# Fitting a minibinder to leucyl aminopeptidase

A leucine projects from a β-strand in the middle of this site, with arginine-bearing helices nearby. The target is a leucyl aminopeptidase from Myxococcota, possibly just one domain of it, and the binder is a 73-residue minibinder. All structures and binding changes here are computed predictions, not observations.

Target sequence: MEVRFVPPDLRRLDELKCEAIALPFFTDIRPLRGALGLLDWRLCGQVSRLLLRGHASGAAEEAILIPARPRLTYDKLFLFGAGAASEFDDAVFEQVVERMLVTLDRARVRVSVFGLPGRSLDAISPERAMELYLERMGAHPEHDQVTLIEPPDAQRRMGPVVERAKRRERALSE

Starting binder: RFFLLKLEGDPNDPVWHWRAIVEDDDDDDEVFSEEEIEEIEEELNDQFSDFAKEVKVTQKDGVLNVKFILKEN

Each step makes substitutions in the parent, the best binder so far, and is compared with it.

## Step 1: K6S+D28E

Problem: Binder Lys6, in the first strand, forms a salt bridge with target Glu62 and a hydrogen bond to the His55 backbone. Loop residue Asp28 has no steady contact. Does K6S+D28E compromise recognition of the target?

Solution: No, predicted recognition improves, and this becomes the parent. Ser6 only grazes target Ala63, and Glu28 makes no steady contact. These contacts do not explain the gain.

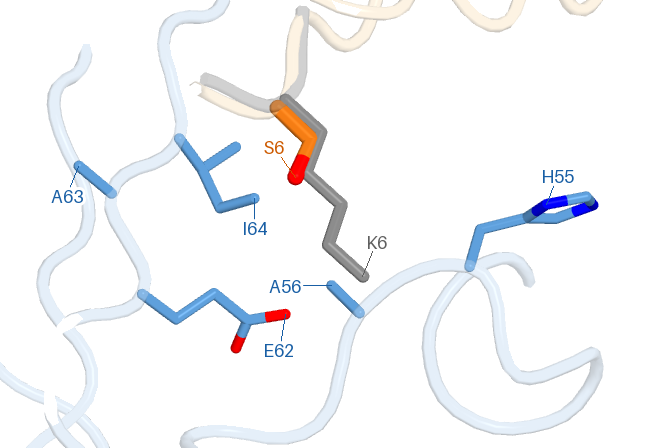
K6S near target His55, Glu62 and Ala63, with the old side chain gray, the new one orange and target residues blue. The close-ups each come from a single predicted structure, whose polar contacts are dashed; the discussion ignores those that don't recur across predictions.

## Step 2: F3Y+F51M

Problem: Binder Phe3 rests on target Pro67, and loop residue Phe51 on target Lys76, Ala107 and Arg108. Would ordering F3Y+F51M give a better binder?

Solution: Yes, a better binder is predicted, and both substitutions carry forward. Tyr3 keeps Pro67. Met51 gives up Arg108, which now hydrogen-bonds to the backbone of binder Asp50. Flexible methionine may let this loop settle, though either substitution could be responsible.

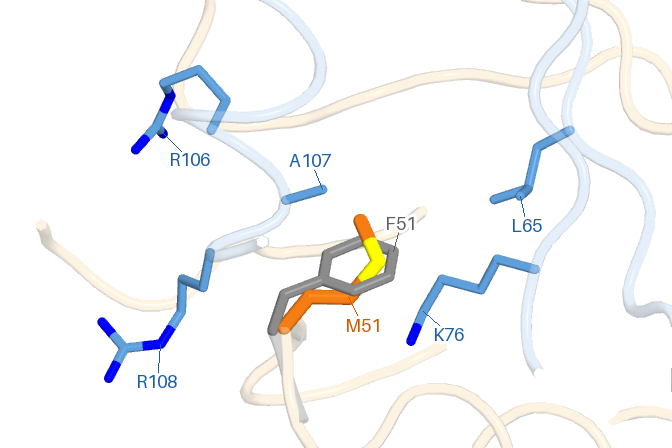
F51M near target Lys76, Ala107 and Arg108.

## Step 3: L7I+E23Y

Problem: Binder Leu7 touches target Ala63 and pairs with its backbone. Glu23, in the second strand, touches target Leu50 and forms salt bridges with Arg49 and Arg53. How does L7I+E23Y alter recognition?

Solution: Predicted recognition worsens, so the parent stays. Ile7 keeps the Ala63 contacts, while Tyr23 trades the salt bridges for packing on target Gln46. Isoleucine's branching may fit less well, but the contacts do not settle the cause.

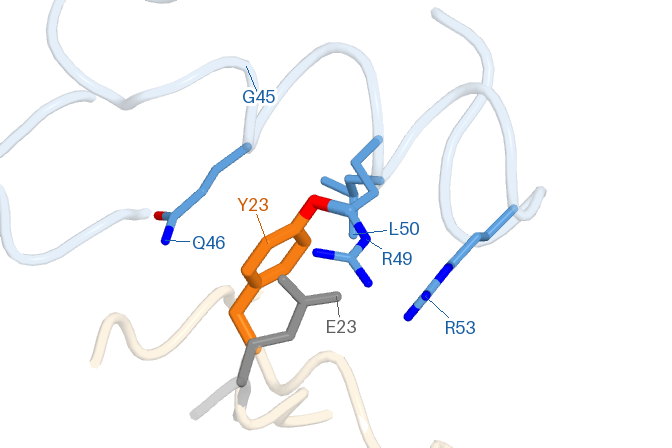
E23Y near target Gln46, Arg49 and Arg53.

## Step 4: L4R+L7Q+E23F+F48Y

Problem: Binder Leu4 covers target Leu50, Ile64 and Ile66, and helix residue Phe48 covers target Leu65, Pro67 and Lys76. Leu7 and Glu23 sit as before. What does L4R+L7Q+E23F+F48Y do to affinity?

Solution: Predicted affinity falls sharply. Arg4 loses Ile66 and Phe23 loses the salt bridges. Gln7 and Tyr48 keep the old contacts, and new hydrogen bonds reach target His55 and Arg99. Placing a positive charge on a hydrophobic patch near arginines is one plausible cost.

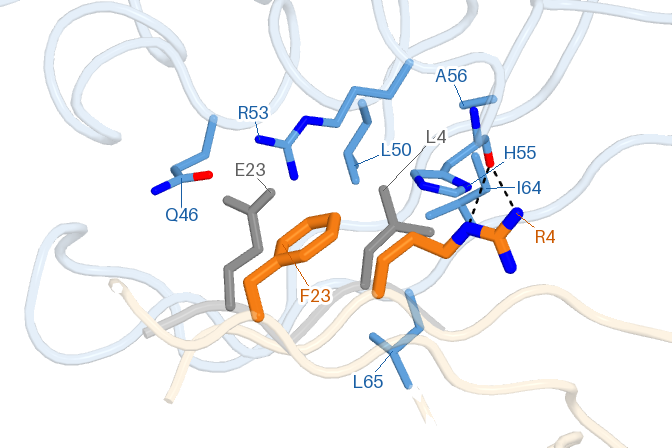
L4R and E23F near target Leu50, Arg53, His55 and Ile64.

## Step 5: W18P+E23D

Problem: In the binder's second strand, Trp18 lies against target Leu65, and Glu23 pairs with target Arg49 and Arg53. Does W18P+E23D compromise recognition?

Solution: Yes, predicted recognition suffers badly. Asp23 keeps both salt bridges, but Pro18 has no steady target contact. Proline is the likelier culprit, since it removes a large hydrophobic surface and lacks the backbone NH used in strand pairing.

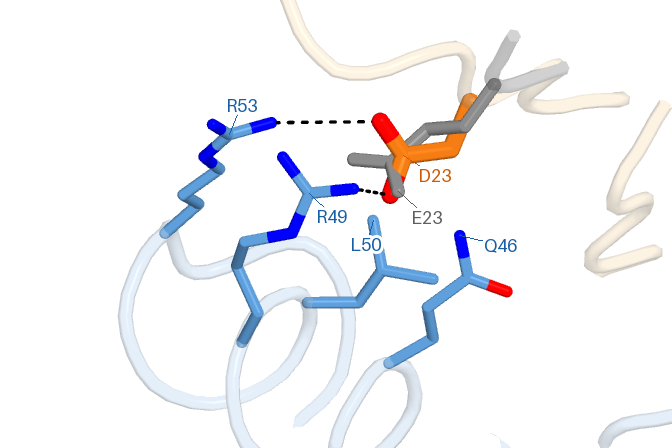
E23D near target Arg49, Leu50 and Arg53.

## Step 6: E28L+D50L

Problem: In this parent, binder Glu28 hydrogen-bonds to target His55. Binder Asp50 lies near target Glu19, forms a salt bridge with Lys76 and bonds through its backbone to Arg108. Would ordering E28L+D50L give a better binder?

Solution: No, a worse one is predicted. Leu28 has no steady contact, and Leu50 of the binder merely brushes Arg108. The lost polar bonds probably outweigh any relief of repulsion from Glu19.

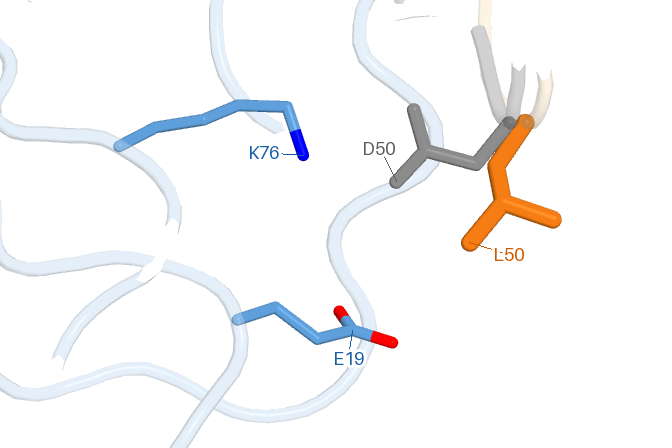
D50L near target Glu19 and Lys76.

## Step 7: Y3L+N12D

Problem: Binder Tyr3 rests on target Pro67, while loop residue Asn12 skims target Val102 and Arg106. How does Y3L+N12D alter recognition?

Solution: Predicted recognition worsens, even though Asp12 gains a salt bridge and a backbone hydrogen bond with Arg106. Leu3 still touches Pro67, but an aromatic face may suit the proline ring better.

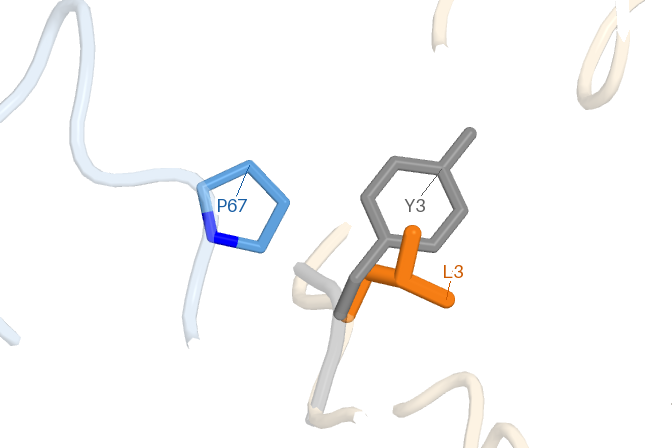
Y3L beside target Pro67.

## Step 8: L4F+N12G+W18F+N45S

Problem: Binder Leu4 covers target Leu50, Ile64 and Ile66, Asn12 skims Val102 and Arg106, and Trp18 touches Leu65. Helix residue Asn45 has no steady contact. What does L4F+N12G+W18F+N45S do to affinity?

Solution: Predicted affinity rises, and all four enter the parent. Phe4 also reaches target His55 and Ala56, Phe18 keeps Leu65, and Gly12 and Ser45 contribute little or no contact. Binder Trp16 gains target Phe78, and the backbone of binder Asp13 bonds to Arg106. Better overall packing is plausible, but no single substitution can be credited.

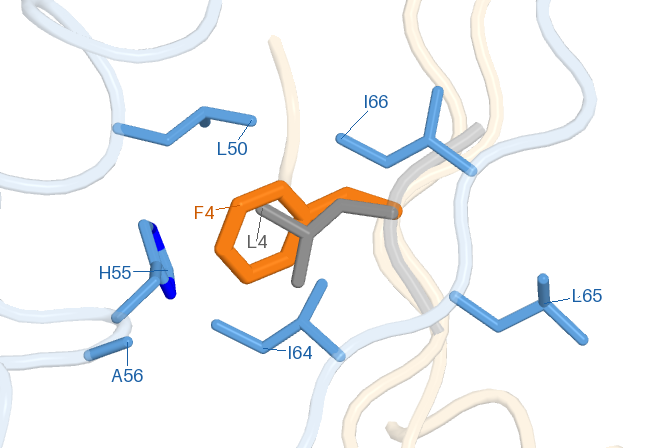
L4F among target Leu50, His55, Ala56, Ile64 and Ile66.

## Step 9: W16E+M51A

Problem: Binder Trp16, in the second strand, packs against target Phe78, Thr103 and Arg106. Binder Met51 touches target Lys76 and Ala107. Does W16E+M51A compromise recognition?

Solution: Yes, predicted recognition is severely compromised, and the binder can no longer be placed reliably. Both substitutions strip away hydrophobic bulk, which a possible attraction between glutamate and Arg106 seems unable to replace.

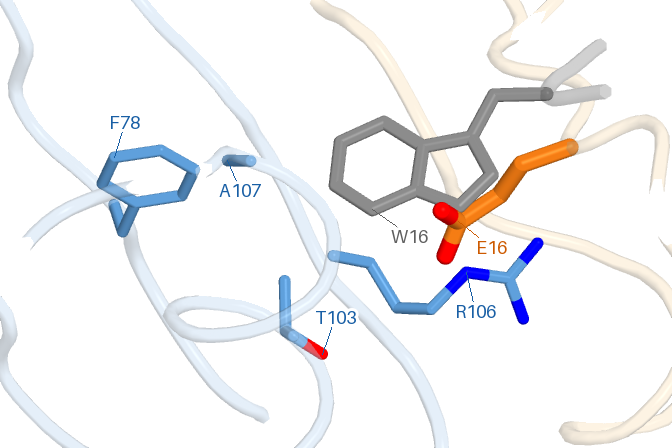
W16E near target Phe78, Thr103 and Arg106.

## Step 10: V31E+E72P

Problem: Binder Val31, in a loop, has no steady contact, and the backbone of binder Glu72 hydrogen-bonds to target Arg108. Would ordering V31E+E72P give a better binder?

Solution: No, an equivalent binder is predicted, so the parent stays. Glu31 remains out of contact and Pro72 keeps the bond, presumably because it needs only a backbone carbonyl. New bonds from binder Lys71 and Asn73 to target Arg106 bring no clear benefit.

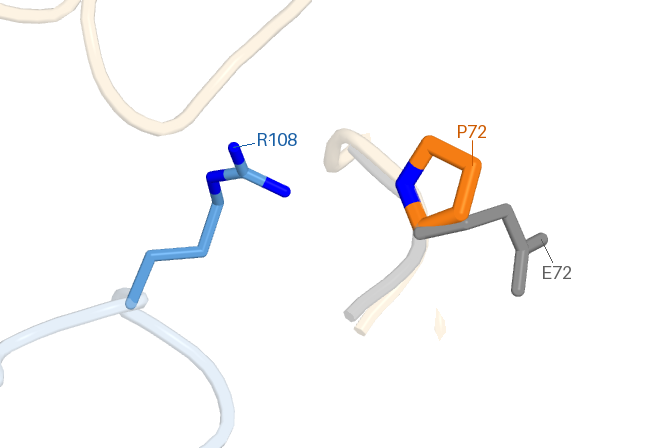
E72P beside target Arg108.

## Step 11: F2Y+L5E+D13Y+E23D

Problem: Binder Phe2 touches target Gln46, Leu50 and Ile66, and Leu5 both packs and pairs with target Leu65. Asp13 bonds through its backbone to Arg106, and Glu23 has its two salt bridges. How does F2Y+L5E+D13Y+E23D alter recognition?

Solution: Predicted recognition worsens greatly, with no dependable binding arrangement. A charge at position 5, against hydrophobic Leu65, is a natural suspect, although the other three substitutions may contribute.

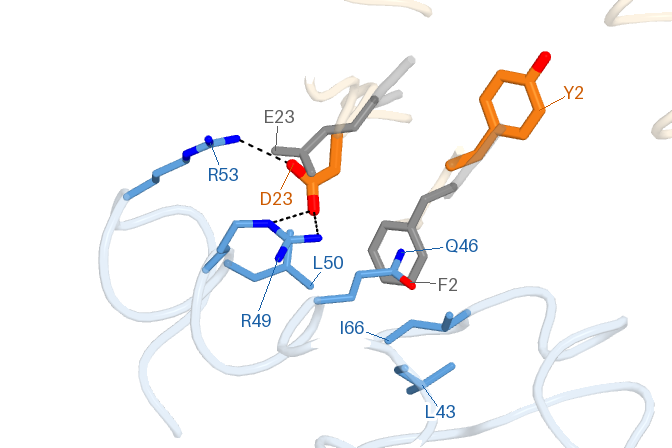
E23D and F2Y near target Gln46, Arg49, Leu50, Arg53 and Ile66.

## Step 12: L7D+F18W+E28D+M51F

Problem: Binder Leu7 pairs with target Ala63, Phe18 touches Leu65, and Met51 touches Lys76 and Ala107. Glu28 now has no steady contact. What does L7D+F18W+E28D+M51F do to affinity?

Solution: Predicted affinity drops steeply. The binder shifts, with Phe4 now pairing with target Leu65, and Trp18 and Phe51 touch more residues. Asp7 loses Ala63 and barely reaches target Glu61 and Glu62. The other three substitutions restore starting residues, which points toward aspartate, a poor strand former placed near like charges.

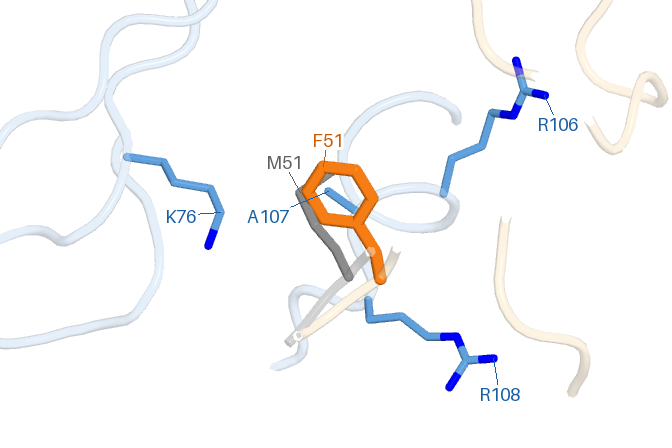
M51F near target Lys76, Ala107 and Arg108.

## Step 13: E23Y+N73R

Problem: Binder Glu23 pairs with target Arg49 and Arg53, while terminal Asn73 grazes target Asp105, Arg106 and Arg108. Does E23Y+N73R compromise recognition?

Solution: No, predicted recognition is essentially unaffected, and the parent stays. Tyr23 packs against target Gln46 and Arg49, and Arg73 bonds to the Asp105 backbone while approaching the like charge of Arg106. The salt bridges appear replaceable here, though the two substitutions could offset each other.

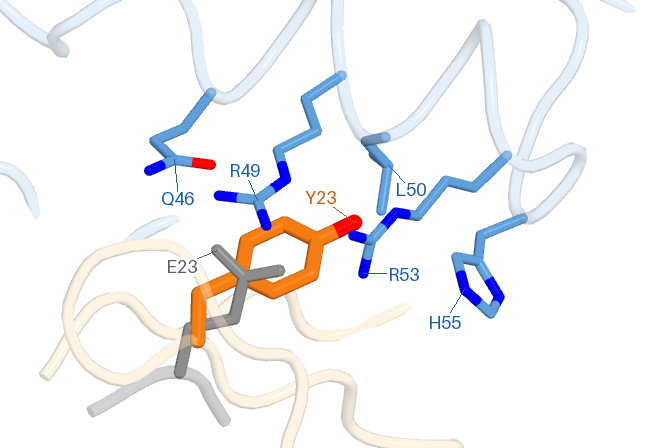
E23Y near target Gln46, Arg49 and Arg53.

## Step 14: F4L+L7P+F48I+M51D

Problem: Binder Phe4 covers the patch around target Ile64, and Leu7 pairs with Ala63. Phe48 touches target Leu65, Pro67 and Lys76, and Met51 touches Lys76 and Ala107. Would ordering F4L+L7P+F48I+M51D give a better binder?

Solution: No, a far worse one is predicted, with no reliable placement. Proline probably disrupts the strand pairing, while Ile48 and Asp51 offer less hydrophobic cover. Their effects cannot be separated.

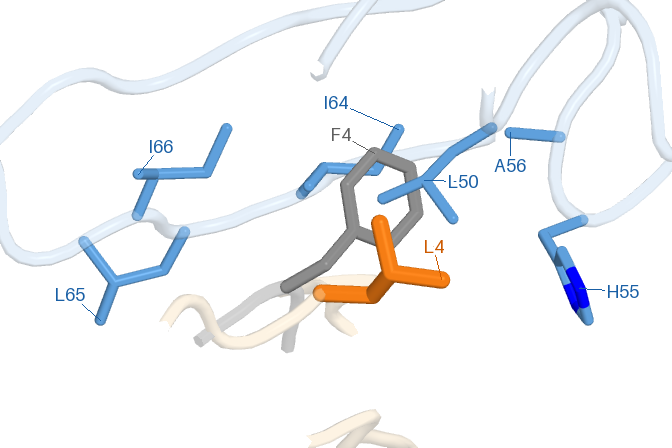
F4L near target Leu50, Ile64 and Ile66, with the variant laid onto the parent's pose.

## Step 15: F4S+E28R

Problem: Binder Phe4 touches target Leu50, His55, Ala56, Ile64 and Ile66, and Glu28 has no steady contact. How does F4S+E28R alter recognition?

Solution: Predicted recognition is about the same, and neither substitution is kept. Ser4 retains Leu50 and hydrogen-bonds to target Gln46, while Arg28 stays out of contact. Binder Phe2 moves to target Cys44 and Arg71, so rearrangement at the start of the strand may compensate for the missing ring.

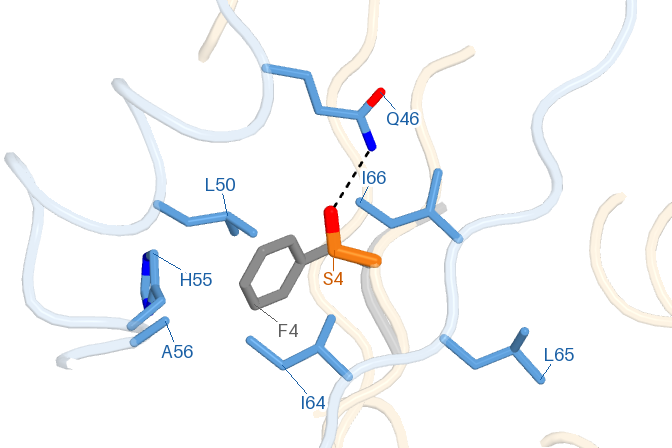
F4S near target Gln46, Leu50 and Ile64.

## Step 16: F4L+M51F+V63E+N65Y

Problem: Binder Phe4 covers the patch around target Ile64, and Met51 touches Lys76 and Ala107. Binder Val63 and Asn65, in the fourth strand, have no steady contact. What does F4L+M51F+V63E+N65Y do to affinity?

Solution: Predicted affinity barely moves, so the parent stays. Leu4 keeps only target Leu50 and Ile64. Phe51 regains Arg108, which loses its bond to binder Asp50, and binder Glu63 and Tyr65 stay out of contact. Positions 4 and 51 seem to accept more than one hydrophobic shape.

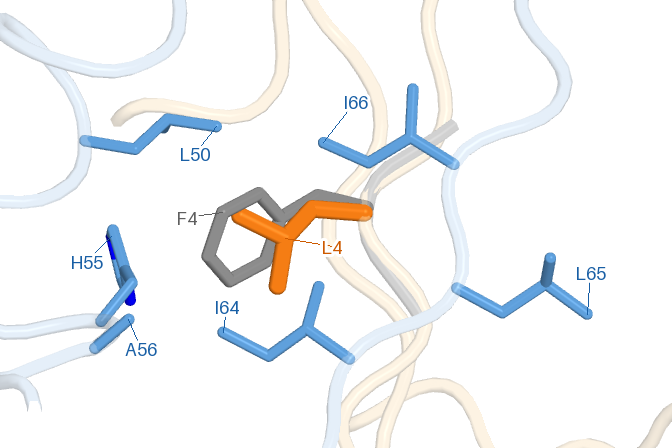
F4L near target Leu50, Ile64 and Ile66.

## Step 17: F2V+L5I+P11V+G12H

Problem: Binder Phe2 touches target Gln46, Leu50 and Ile66, and Leu5 pairs with Leu65. In the loop, Pro11 rests on target Thr103 and Gly12 skims Val102 and Arg106. Does F2V+L5I+P11V+G12H compromise recognition?

Solution: Yes, predicted recognition deteriorates markedly. Val2 only brushes target Pro67, Ile5 leaves Leu65 for His55, and Val11 and His12 both meet Val102. The first strand appears to have slipped out of its pairing, though the cause is not isolated.

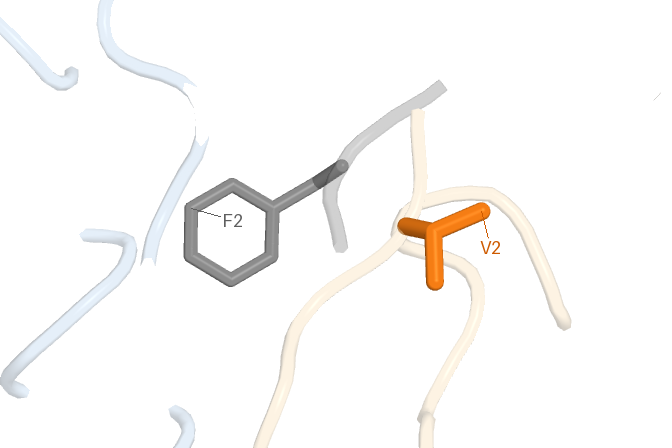
F2V, with the old binder laid onto the new pose and no target residue close enough to draw.

## What this target wants

The best design comes from step 8 and carries F3Y+L4F+K6S+N12G+W18F+D28E+N45S+F51M. It is predicted to bind far better than the starting binder, with a confidently modelled interface.

Final binder: RFYFLSLEGDPGDPVWHFRAIVEDDDDEDEVFSEEEIEEIEEELSDQFSDMAKEVKVTQKDGVLNVKFILKEN

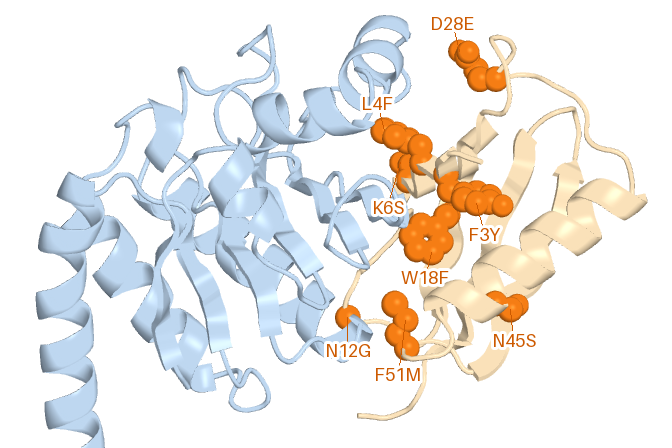
The final complex, with the target pale blue, the binder pale orange and side chains that differ from the start as orange spheres.

The predictions favor a binder strand that pairs with the target's, with leucines at positions 5 and 7 opposite target Leu65 and Ala63. Binder Phe18, Phe48 and Phe68 complete a hydrophobic cluster around Leu65. Also favored are an aromatic ring at position 3 against target Pro67, Trp16 against target Phe78 and Arg106, and methionine or phenylalanine at position 51. Binder Phe2 and Phe4 cover target Leu50 and Ile66, although position 4 tolerates smaller, uncharged residues.

At the rim, the predictions favor keeping binder Asp50 beside target Lys76, while position 23 can accept glutamate or tyrosine. They disfavor designs with proline in the contacting strands or charges on the hydrophobic patches, and an extra salt bridge does not guarantee a gain. Because the substitutions come in groups, each of these preferences remains an inference.